Biochemist: The target is a DUF6894 domain-containing protein from Devosia, possibly just one domain of it: MPTYYFNVRQVNGTTTNETYAAEFADDEAARQEAGVAIAEMGRDTASLVGAMEFEVVVTTMNGHEIARRWARFVADDYR

The starting design is an antibody Fv: VH: EVQLQESGPSLVKPSQTLSLTCSVTGDPITFYEWSWIRKFPGNKLEYMGYIAPIGLTGYHPSLKSRISITRDTSKNQYYLQLNSVTTEDTATYYCARNGFEYWGQGTSVTVSS VL: DIVLTQSPATLSVTPGDSVSLSCRASQSVSDNLHWYQQKSHESPRLLIKYASELASGIPSRFSGSGSGTDFTLSINSVETEDFGMYFCQQSNTRPYTFGGGTKLEIK

Here is the predicted structure of the unmutated complex.
Amino acid sequence: MPTYYFNVRQVNGTTTNETYAAEFADDEAARQEAGVAIAEMGRDTASLVGAMEFEVVVTTMNGHEIARRWARFVADDYR
Amino acid sequence: EVQLQESGPSLVKPSQTLSLTCSVTGDPITFYEWSWIRKFPGNKLEYMGYIAPIGLTGYHPSLKSRISITRDTSKNQYYLQLNSVTTEDTATYYCARNGFEYWGQGTSVTVSS
Amino acid sequence: DIVLTQSPATLSVTPGDSVSLSCRASQSVSDNLHWYQQKSHESPRLLIKYASELASGIPSRFSGSGSGTDFTLSINSVETEDFGMYFCQQSNTRPYTFGGGTKLEIK
């Protein structure tokens, strides 16, 4: 199974950036995984105050970008 | 504030599977990378593996054939499963958030007949 | 795997002494080297991150230096609460690895 690289950038007061390698059957399976990941991160923002950004970029072993998923979550409380 | 708590058996027989739970409060586990680390008798620390914010896992090569790290995001818990244990797996097991400012208290596991 | 070699294995000192602990990496880890203290029956406590940044809540008598392969943790005027184990850890290359530790003990 081909290897794909998932670069995960997260901004939550500070910026973190990490690349994860994983094997998937094909490009579409890797793209779907990135979409699932962004959706799962979004589900957990219910208690967020402020802002959080997530970005997942998927590349092949040859460095070709095949997907980019990005989300920003903002929660402002007023009193 | 982030808190981590390990739970599971303190005694496991050789050839069985060691299963541990890390319960996390304070942050959603989907926002960070979470790890399992163990400390052997004699004070040697080993980074066993991780689960990424995106749910992907990575394992120490020496453990790859028998380790599994999973999570349940609805319970805000992540898990260690270590198959086919031997007495050499006797250690204190810690869960930790990557960046390693936050650790659980550790749980002592003895592998013995 | 990147091997981290800590020396000395044991360091016996009197409170008030100043000490330096060494961590040497088998290949460059840039500044991705962190230091931990672990007292008996406690979890590891982060002291220094990225070779030289003092972690939150850590007394200023702790300092770190180095880059690449050679790193030093310094404790200026050791206090009785400082005795215990000290570990270095690298986060440059997976799998992350720890050094074998230095035991700081009372003379």

Structural biologist: Every structure and binding effect here is computed rather than measured, so any of them may be mistaken.

Biochemist: With each chain numbered sequentially, the first trial is VH E33Y, in CDR-H1. What happens?

Structural biologist: Predicted affinity decreases sharply. VH Glu33 hydrogen-bonds to the target's Tyr20, on a strand. With tyrosine there, the model cannot place the antibody reliably, so the new contacts are unknown. A bulky ring is probably a poor replacement for a carboxylate that accepts a hydrogen bond.

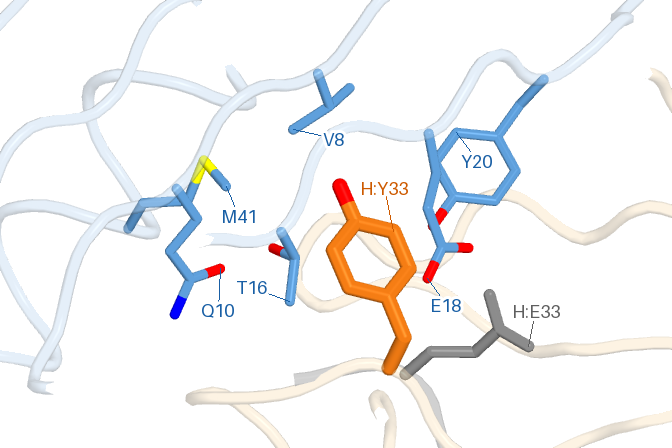
VH E33Y near the target's Glu18 and Tyr20, with the old side chain gray, the new one orange and target residues blue. Dashes in these pictures mark polar contacts in a single prediction; the text goes by what most predictions agree on, which may be fewer bonds.

Biochemist: What about VH I54L, in CDR-H2?

Structural biologist: The design is less likely to bind, by the model. VH Ile54 nestles against the target's strand residues Phe6, Val8 and Tyr20, and helical Ala37. The leucine variant gives no trustworthy arrangement. Leucine is just as hydrophobic but branches farther from the backbone, so I suspect shape matters here.

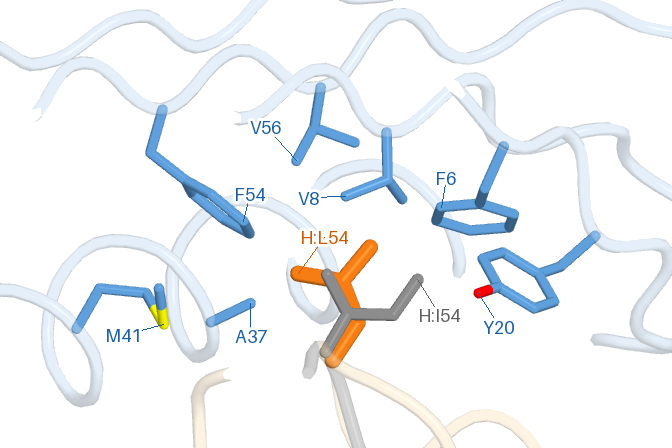
VH I54L with the target's Phe6, Val8, Tyr20 and Ala37.

Biochemist: The next trial combines VH T30E, VH F31K and VL R94H.

Structural biologist: Predicted affinity is far lower. Originally, VH Thr30 hydrogen-bonds to the target's Asp44, VH Phe31 lies against its Asp44, Thr45, Met52 and Phe54, and VL Arg94 forms a salt bridge with its Glu18. The new complex is too uncertain to read. Acid beside acid, a charge in a greasy patch and a weakened salt bridge are all plausible costs, but we cannot separate them.

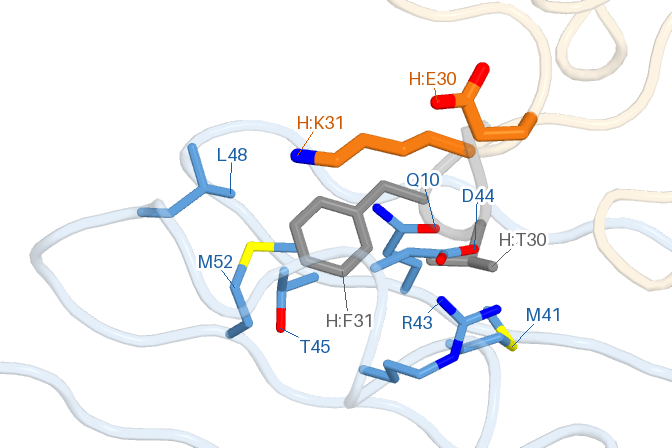
VH T30E and F31K near the target's Asp44, Thr45 and Met52.

Biochemist: And VH A52S, N98K and G99P together?

Structural biologist: Predicted affinity increases, making this the best design so far. VH Ser52 rests against the target's Tyr20, as alanine did. In CDR-H3, neither VH Asn98 nor Gly99 held a lasting contact. Now VH Lys98 forms a salt bridge with the target's Glu18, while VH Pro99 makes no stable contact but may stiffen the loop. The charge pair is an appealing explanation, though no substitution is isolated. All three carry forward.

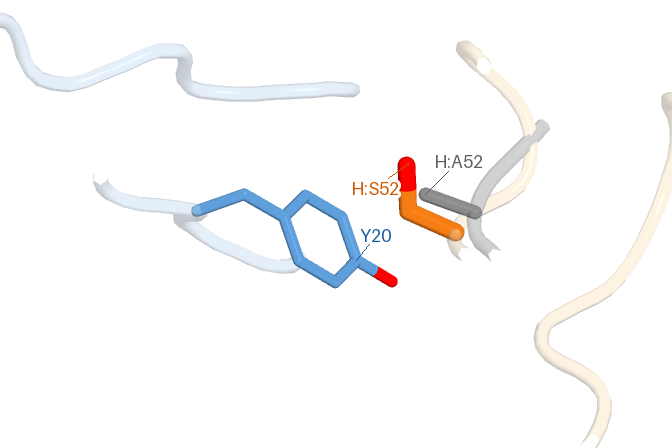
VH A52S beside the target's Tyr20.

Biochemist: What does VL S91T do in CDR-L3?

Structural biologist: Predicted affinity is essentially unchanged. Neither serine nor threonine engages the target consistently, and a contact between VH Ile54 and the target's Met41 disappears at no evident cost. The best design so far keeps its serine.

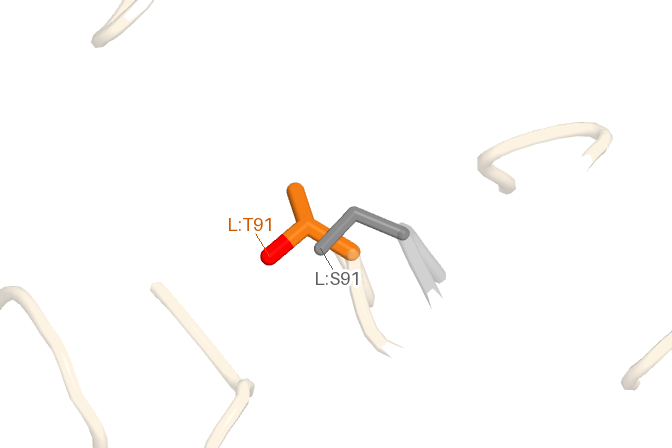
VL S91T, with no target residue near enough to draw.

Biochemist: How does VH I29L fare, in CDR-H1?

Structural biologist: Predicted affinity increases greatly, and this becomes the best design so far. Neither side chain has a persistent target contact, but the neighbors rearrange. VH Thr30 takes over from VH Phe31 in making a backbone hydrogen bond to the target's Gln10. It also shifts its packing from the target's Asp44 to Glu40 and Met41 on the same helix, while VH Ile54 lets go of Met41. I infer that leucine helps indirectly, by reseating the loop.

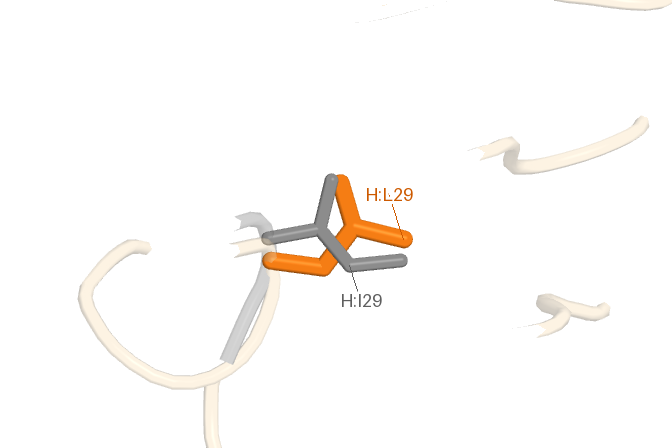
VH I29L, with no target residue within drawing range.

Biochemist: With that leucine carried forward, what does VH F31M do?

Structural biologist: It lowers predicted affinity. Methionine retains phenylalanine's contacts with the target's Asp44, Met52 and Phe54 but loses Thr45, and VH Thr30 settles back against Asp44. A flexible chain probably fills this space less well than a flat ring.

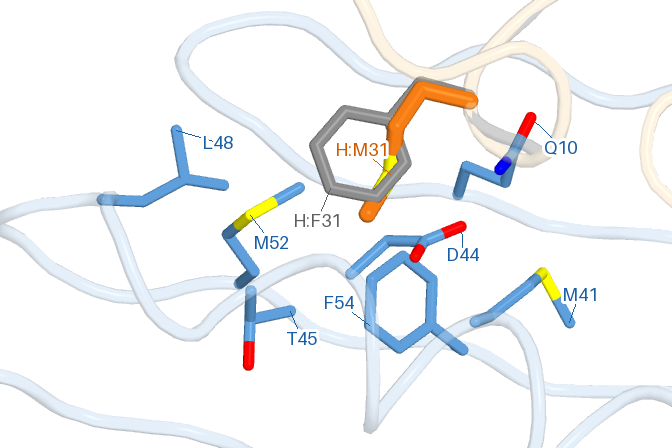
VH F31M among the target's Asp44, Thr45, Met52 and Phe54.

Biochemist: And VH Y50S, in CDR-H2?

Structural biologist: By the model, that design is less likely to bind. VH Tyr50 leans against the target's Tyr20, whereas serine makes no lasting contact. It is presumably too short to replace the ring.

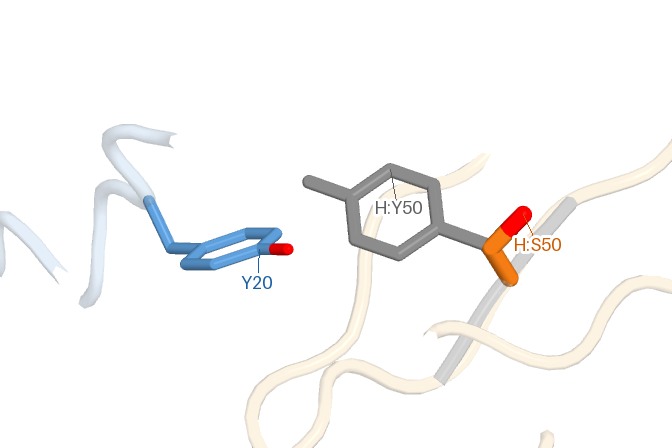
VH Y50S near the target's Tyr20.

Biochemist: What comes of combining VH E33Q, Y50L and K98R?

Structural biologist: Predicted affinity decreases steeply. In the best design so far, VH Glu33 and Tyr50 both engage the target's Tyr20, and VH Lys98 pairs with its Glu18. The variant has no dependable binding geometry. Each substitution looks mild, but together they remove a charge, remove a ring and reshape a cation. Which matters most is unresolved.

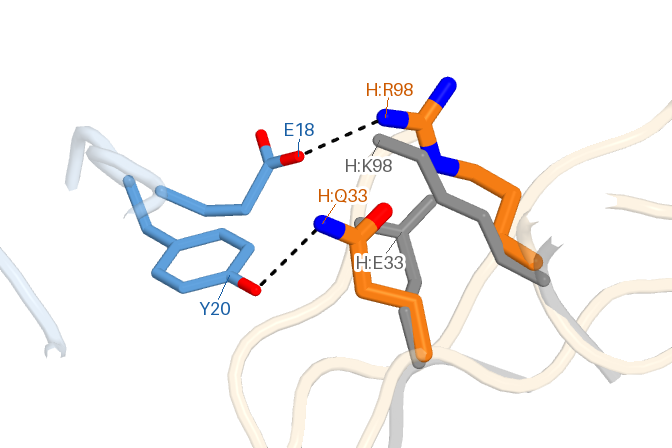
VH E33Q and K98R with the target's Glu18 and Tyr20.

Biochemist: How about VH P53E?

Structural biologist: Predicted affinity is much lower. VH Pro53 touches the target's Gln10 and Tyr20. Glutamate stays against Tyr20 and even hydrogen-bonds to it, but leaves Gln10. The backbone bond to Gln10 reverts from VH Thr30 to VH Phe31, and VH Phe31 and Leu56 pick up the target's Leu48 and Phe24, respectively. These additions apparently cannot offset losing proline's rigidity or putting a charge near hydrophobic residues.

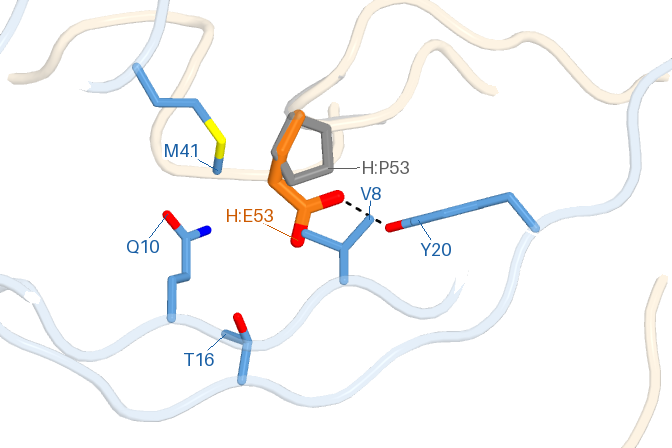
VH P53E with the target's Val8, Gln10, Tyr20 and Met41.

Biochemist: What is the result of VH F31L?

Structural biologist: A large decrease in predicted affinity. Leucine reaches the target's Met52 and Phe54 but, unlike phenylalanine, misses Asp44 and Thr45 on the helix. It takes the backbone bond to the target's Gln10 from VH Thr30, and VH Pro53 loses Gln10 too. Hydrophobicity alone seems insufficient without the reach to span the patch.

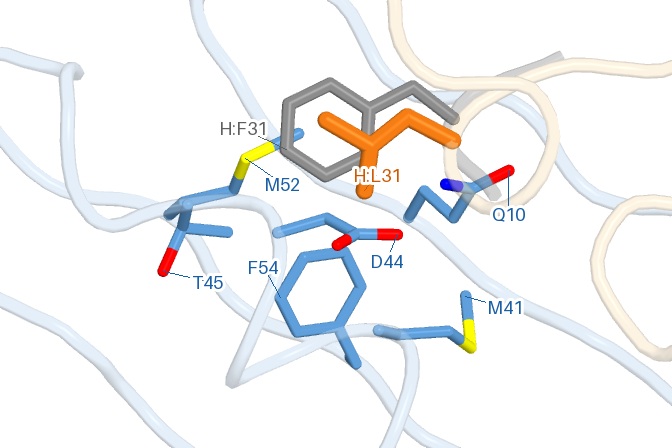
VH F31L with the target's Gln10, Asp44, Thr45, Met52 and Phe54.

Biochemist: And VH F31N?

Structural biologist: That design is far less likely to bind, by the model. Asparagine gives up all of phenylalanine's packing and makes only a backbone hydrogen bond to the target's Gln10, while VH Thr30 regains packing with Asp44. A small polar amide probably leaves the target's Met52 and Phe54 poorly covered.

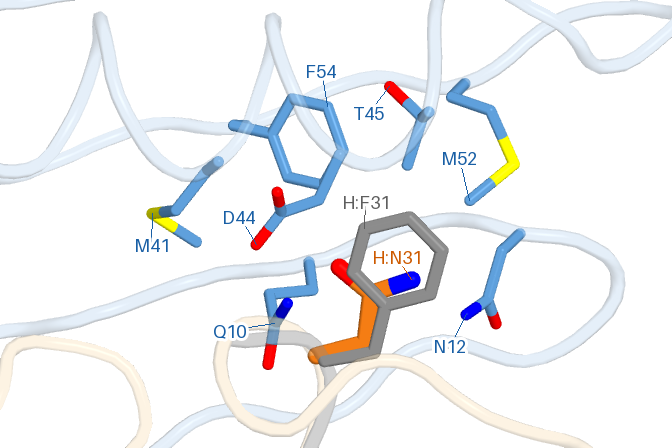
VH F31N near the target's Gln10, Met52 and Phe54.

Biochemist: Next door, what does VH Y32F do?

Structural biologist: Predicted affinity stays about level. VH Tyr32 hydrogen-bonded to the target's Asn12 in the starting design, but by now it only grazes Gln10, as does phenylalanine. The hydroxyl looks dispensable here, though removing it brings no gain, so tyrosine stays.

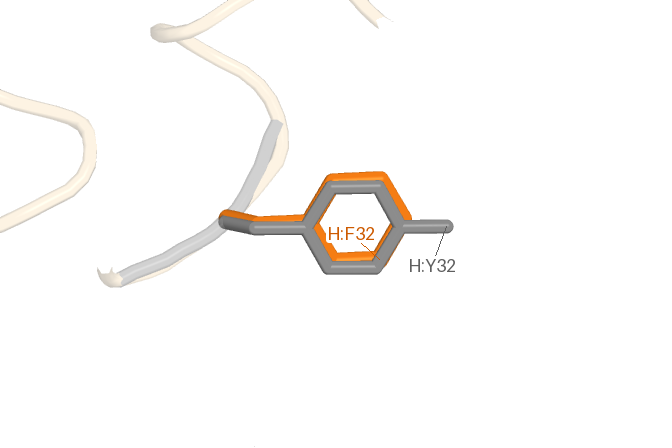
VH Y32F, with no target residue close enough to show.

Biochemist: How does VH F31W compare with the best design so far?

Structural biologist: Its predicted affinity is lower. Tryptophan keeps phenylalanine's packing partners and adds hydrogen bonds to the backbone of the target's Met41 and, through its own backbone, to Gln10. However, VH Thr30 loses its bond to Gln10, and VH Pro53 trades the target's Gln10 for Val8. The larger ring may cover the patch at the price of nudging both loops out of place.

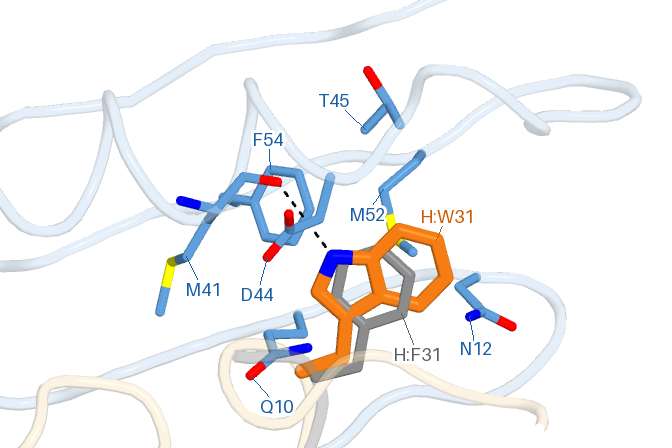
VH F31W with the target's Gln10, Met41, Asp44, Thr45, Met52 and Phe54.

Biochemist: What about VH F31Y, S52P and I54V in one trial?

Structural biologist: Predicted affinity decreases substantially. Of phenylalanine's packing partners, VH Tyr31 keeps only the target's Met52, and it takes over the Gln10 backbone bond from VH Thr30. VH Pro52 still meets the target's Tyr20, but VH Pro53 loses both Tyr20 and Gln10. VH Val54 retains the target's Val8 and Ala37 while swapping Phe6 for Tyr20, and VH Leu56 gains the target's Glu33. Both loops seem disturbed, and no single substitution can be blamed.

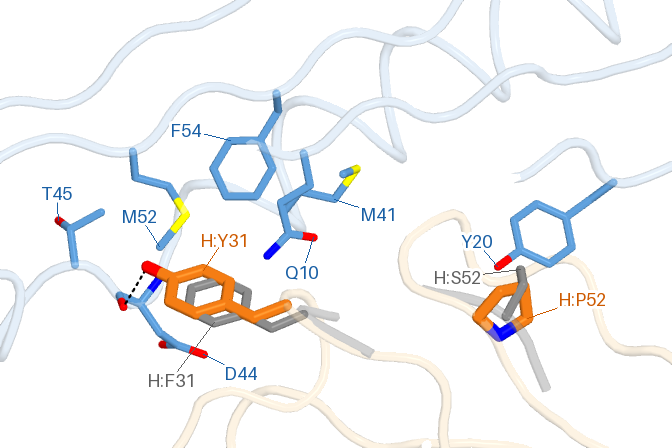
VH F31Y and S52P with the target's Gln10, Tyr20, Met52 and Phe54.

Biochemist: And VH S52T alone?

Structural biologist: The model makes it much less likely to bind. Threonine touches the target's Tyr20 just as serine does, but VH Tyr50 and Leu56 both lose that ring, and VL Arg94 loses its salt bridge to the target's Glu18. VH Phe31 gains the target's Leu48. The extra methyl probably acts as a wedge in a space that accommodates alanine or serine.

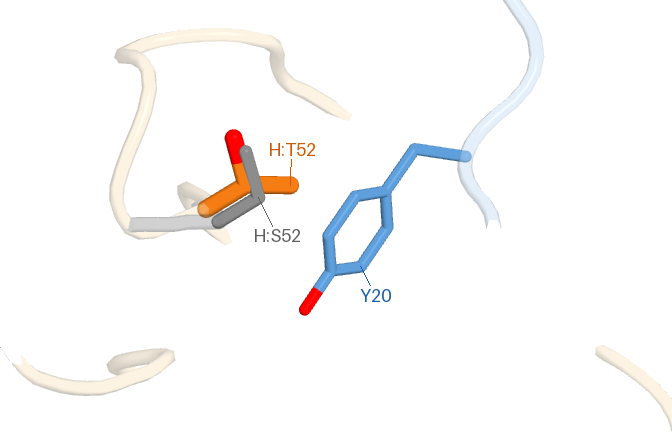
VH S52T beside the target's Tyr20.

Biochemist: What happens with VH Y50R?

Structural biologist: Predicted affinity is far lower. Arginine lies against the target's Tyr20, as tyrosine does, and the only contact lost is between VH Pro53 and the target's Gln10. That hardly explains so large a change. Taken with the serine result, it suggests a preference for an uncharged ring here.

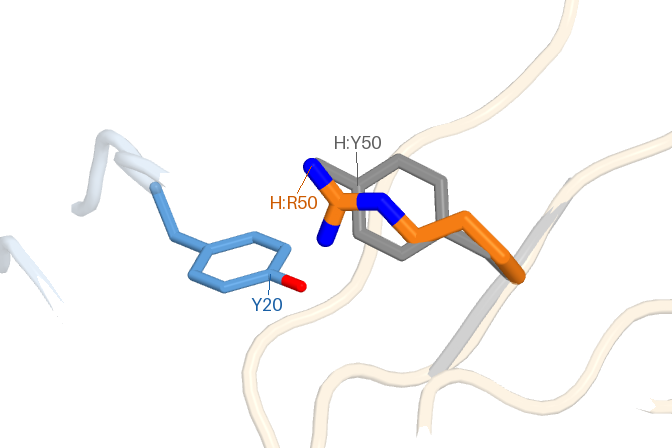
VH Y50R next to the target's Tyr20.

Biochemist: Which design is best overall?

Structural biologist: The one carrying VH I29L, A52S, N98K and G99P, with VL unchanged. Its predicted affinity is far higher than the starting design's, and its interface is modelled with confidence.

Its sequence is: VH: EVQLQESGPSLVKPSQTLSLTCSVTGDPLTFYEWSWIRKFPGNKLEYMGYISPIGLTGYHPSLKSRISITRDTSKNQYYLQLNSVTTEDTATYYCARKPFEYWGQGTSVTVSS VL: DIVLTQSPATLSVTPGDSVSLSCRASQSVSDNLHWYQQKSHESPRLLIKYASELASGIPSRFSGSGSGTDFTLSINSVETEDFGMYFCQQSNTRPYTFGGGTKLEIK

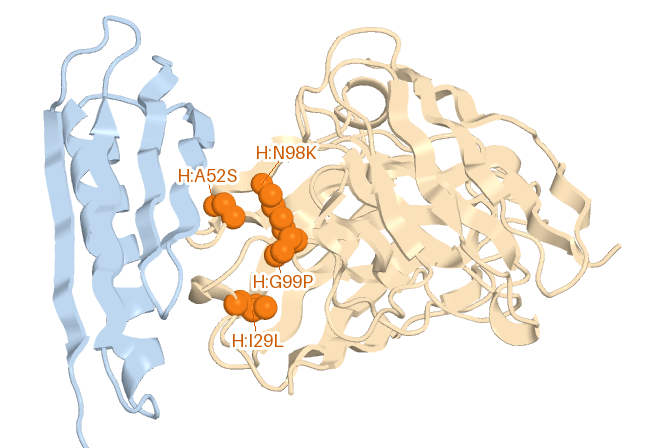
The whole final complex, with the target pale blue, the binder pale orange and the side chains that differ from the start as orange spheres.

Biochemist: So what does this target want from a binder?

Structural biologist: The predictions favor a close fit around the target's Tyr20: a hydrogen-bonding glutamate at VH 33, tyrosine at VH 50, a small residue at VH 52 and proline at VH 53. Isoleucine at VH 54 and leucine at VH 56 cover the adjoining hydrophobic surface around the target's Phe6. At VH 31 they favor phenylalanine, which spans from the target's Asp44 and Thr45 to Met52 and Phe54. Leucine at VH 29 appears to support that loop, with VH Thr30 bonding to the target's Gln10 and Asp44.

Polar contacts complete the modelled interface. VH Lys98 and VL Arg94 pair with the target's Glu18, while in the framework VH Arg71 pairs with its Glu40 and VH Thr73 hydrogen-bonds to its Arg43. None of these is varied alone, so their individual worth is less certain.

The predictions argue against extra bulk at VH 33 or 52, new charges at VH 50 or 53, shrinking VH 50, altered branching at VH 54, and smaller, more flexible, polar or larger replacements for VH Phe31. Above all, they favor side chains that fit without displacing their neighbors, even over ones that add a hydrogen bond.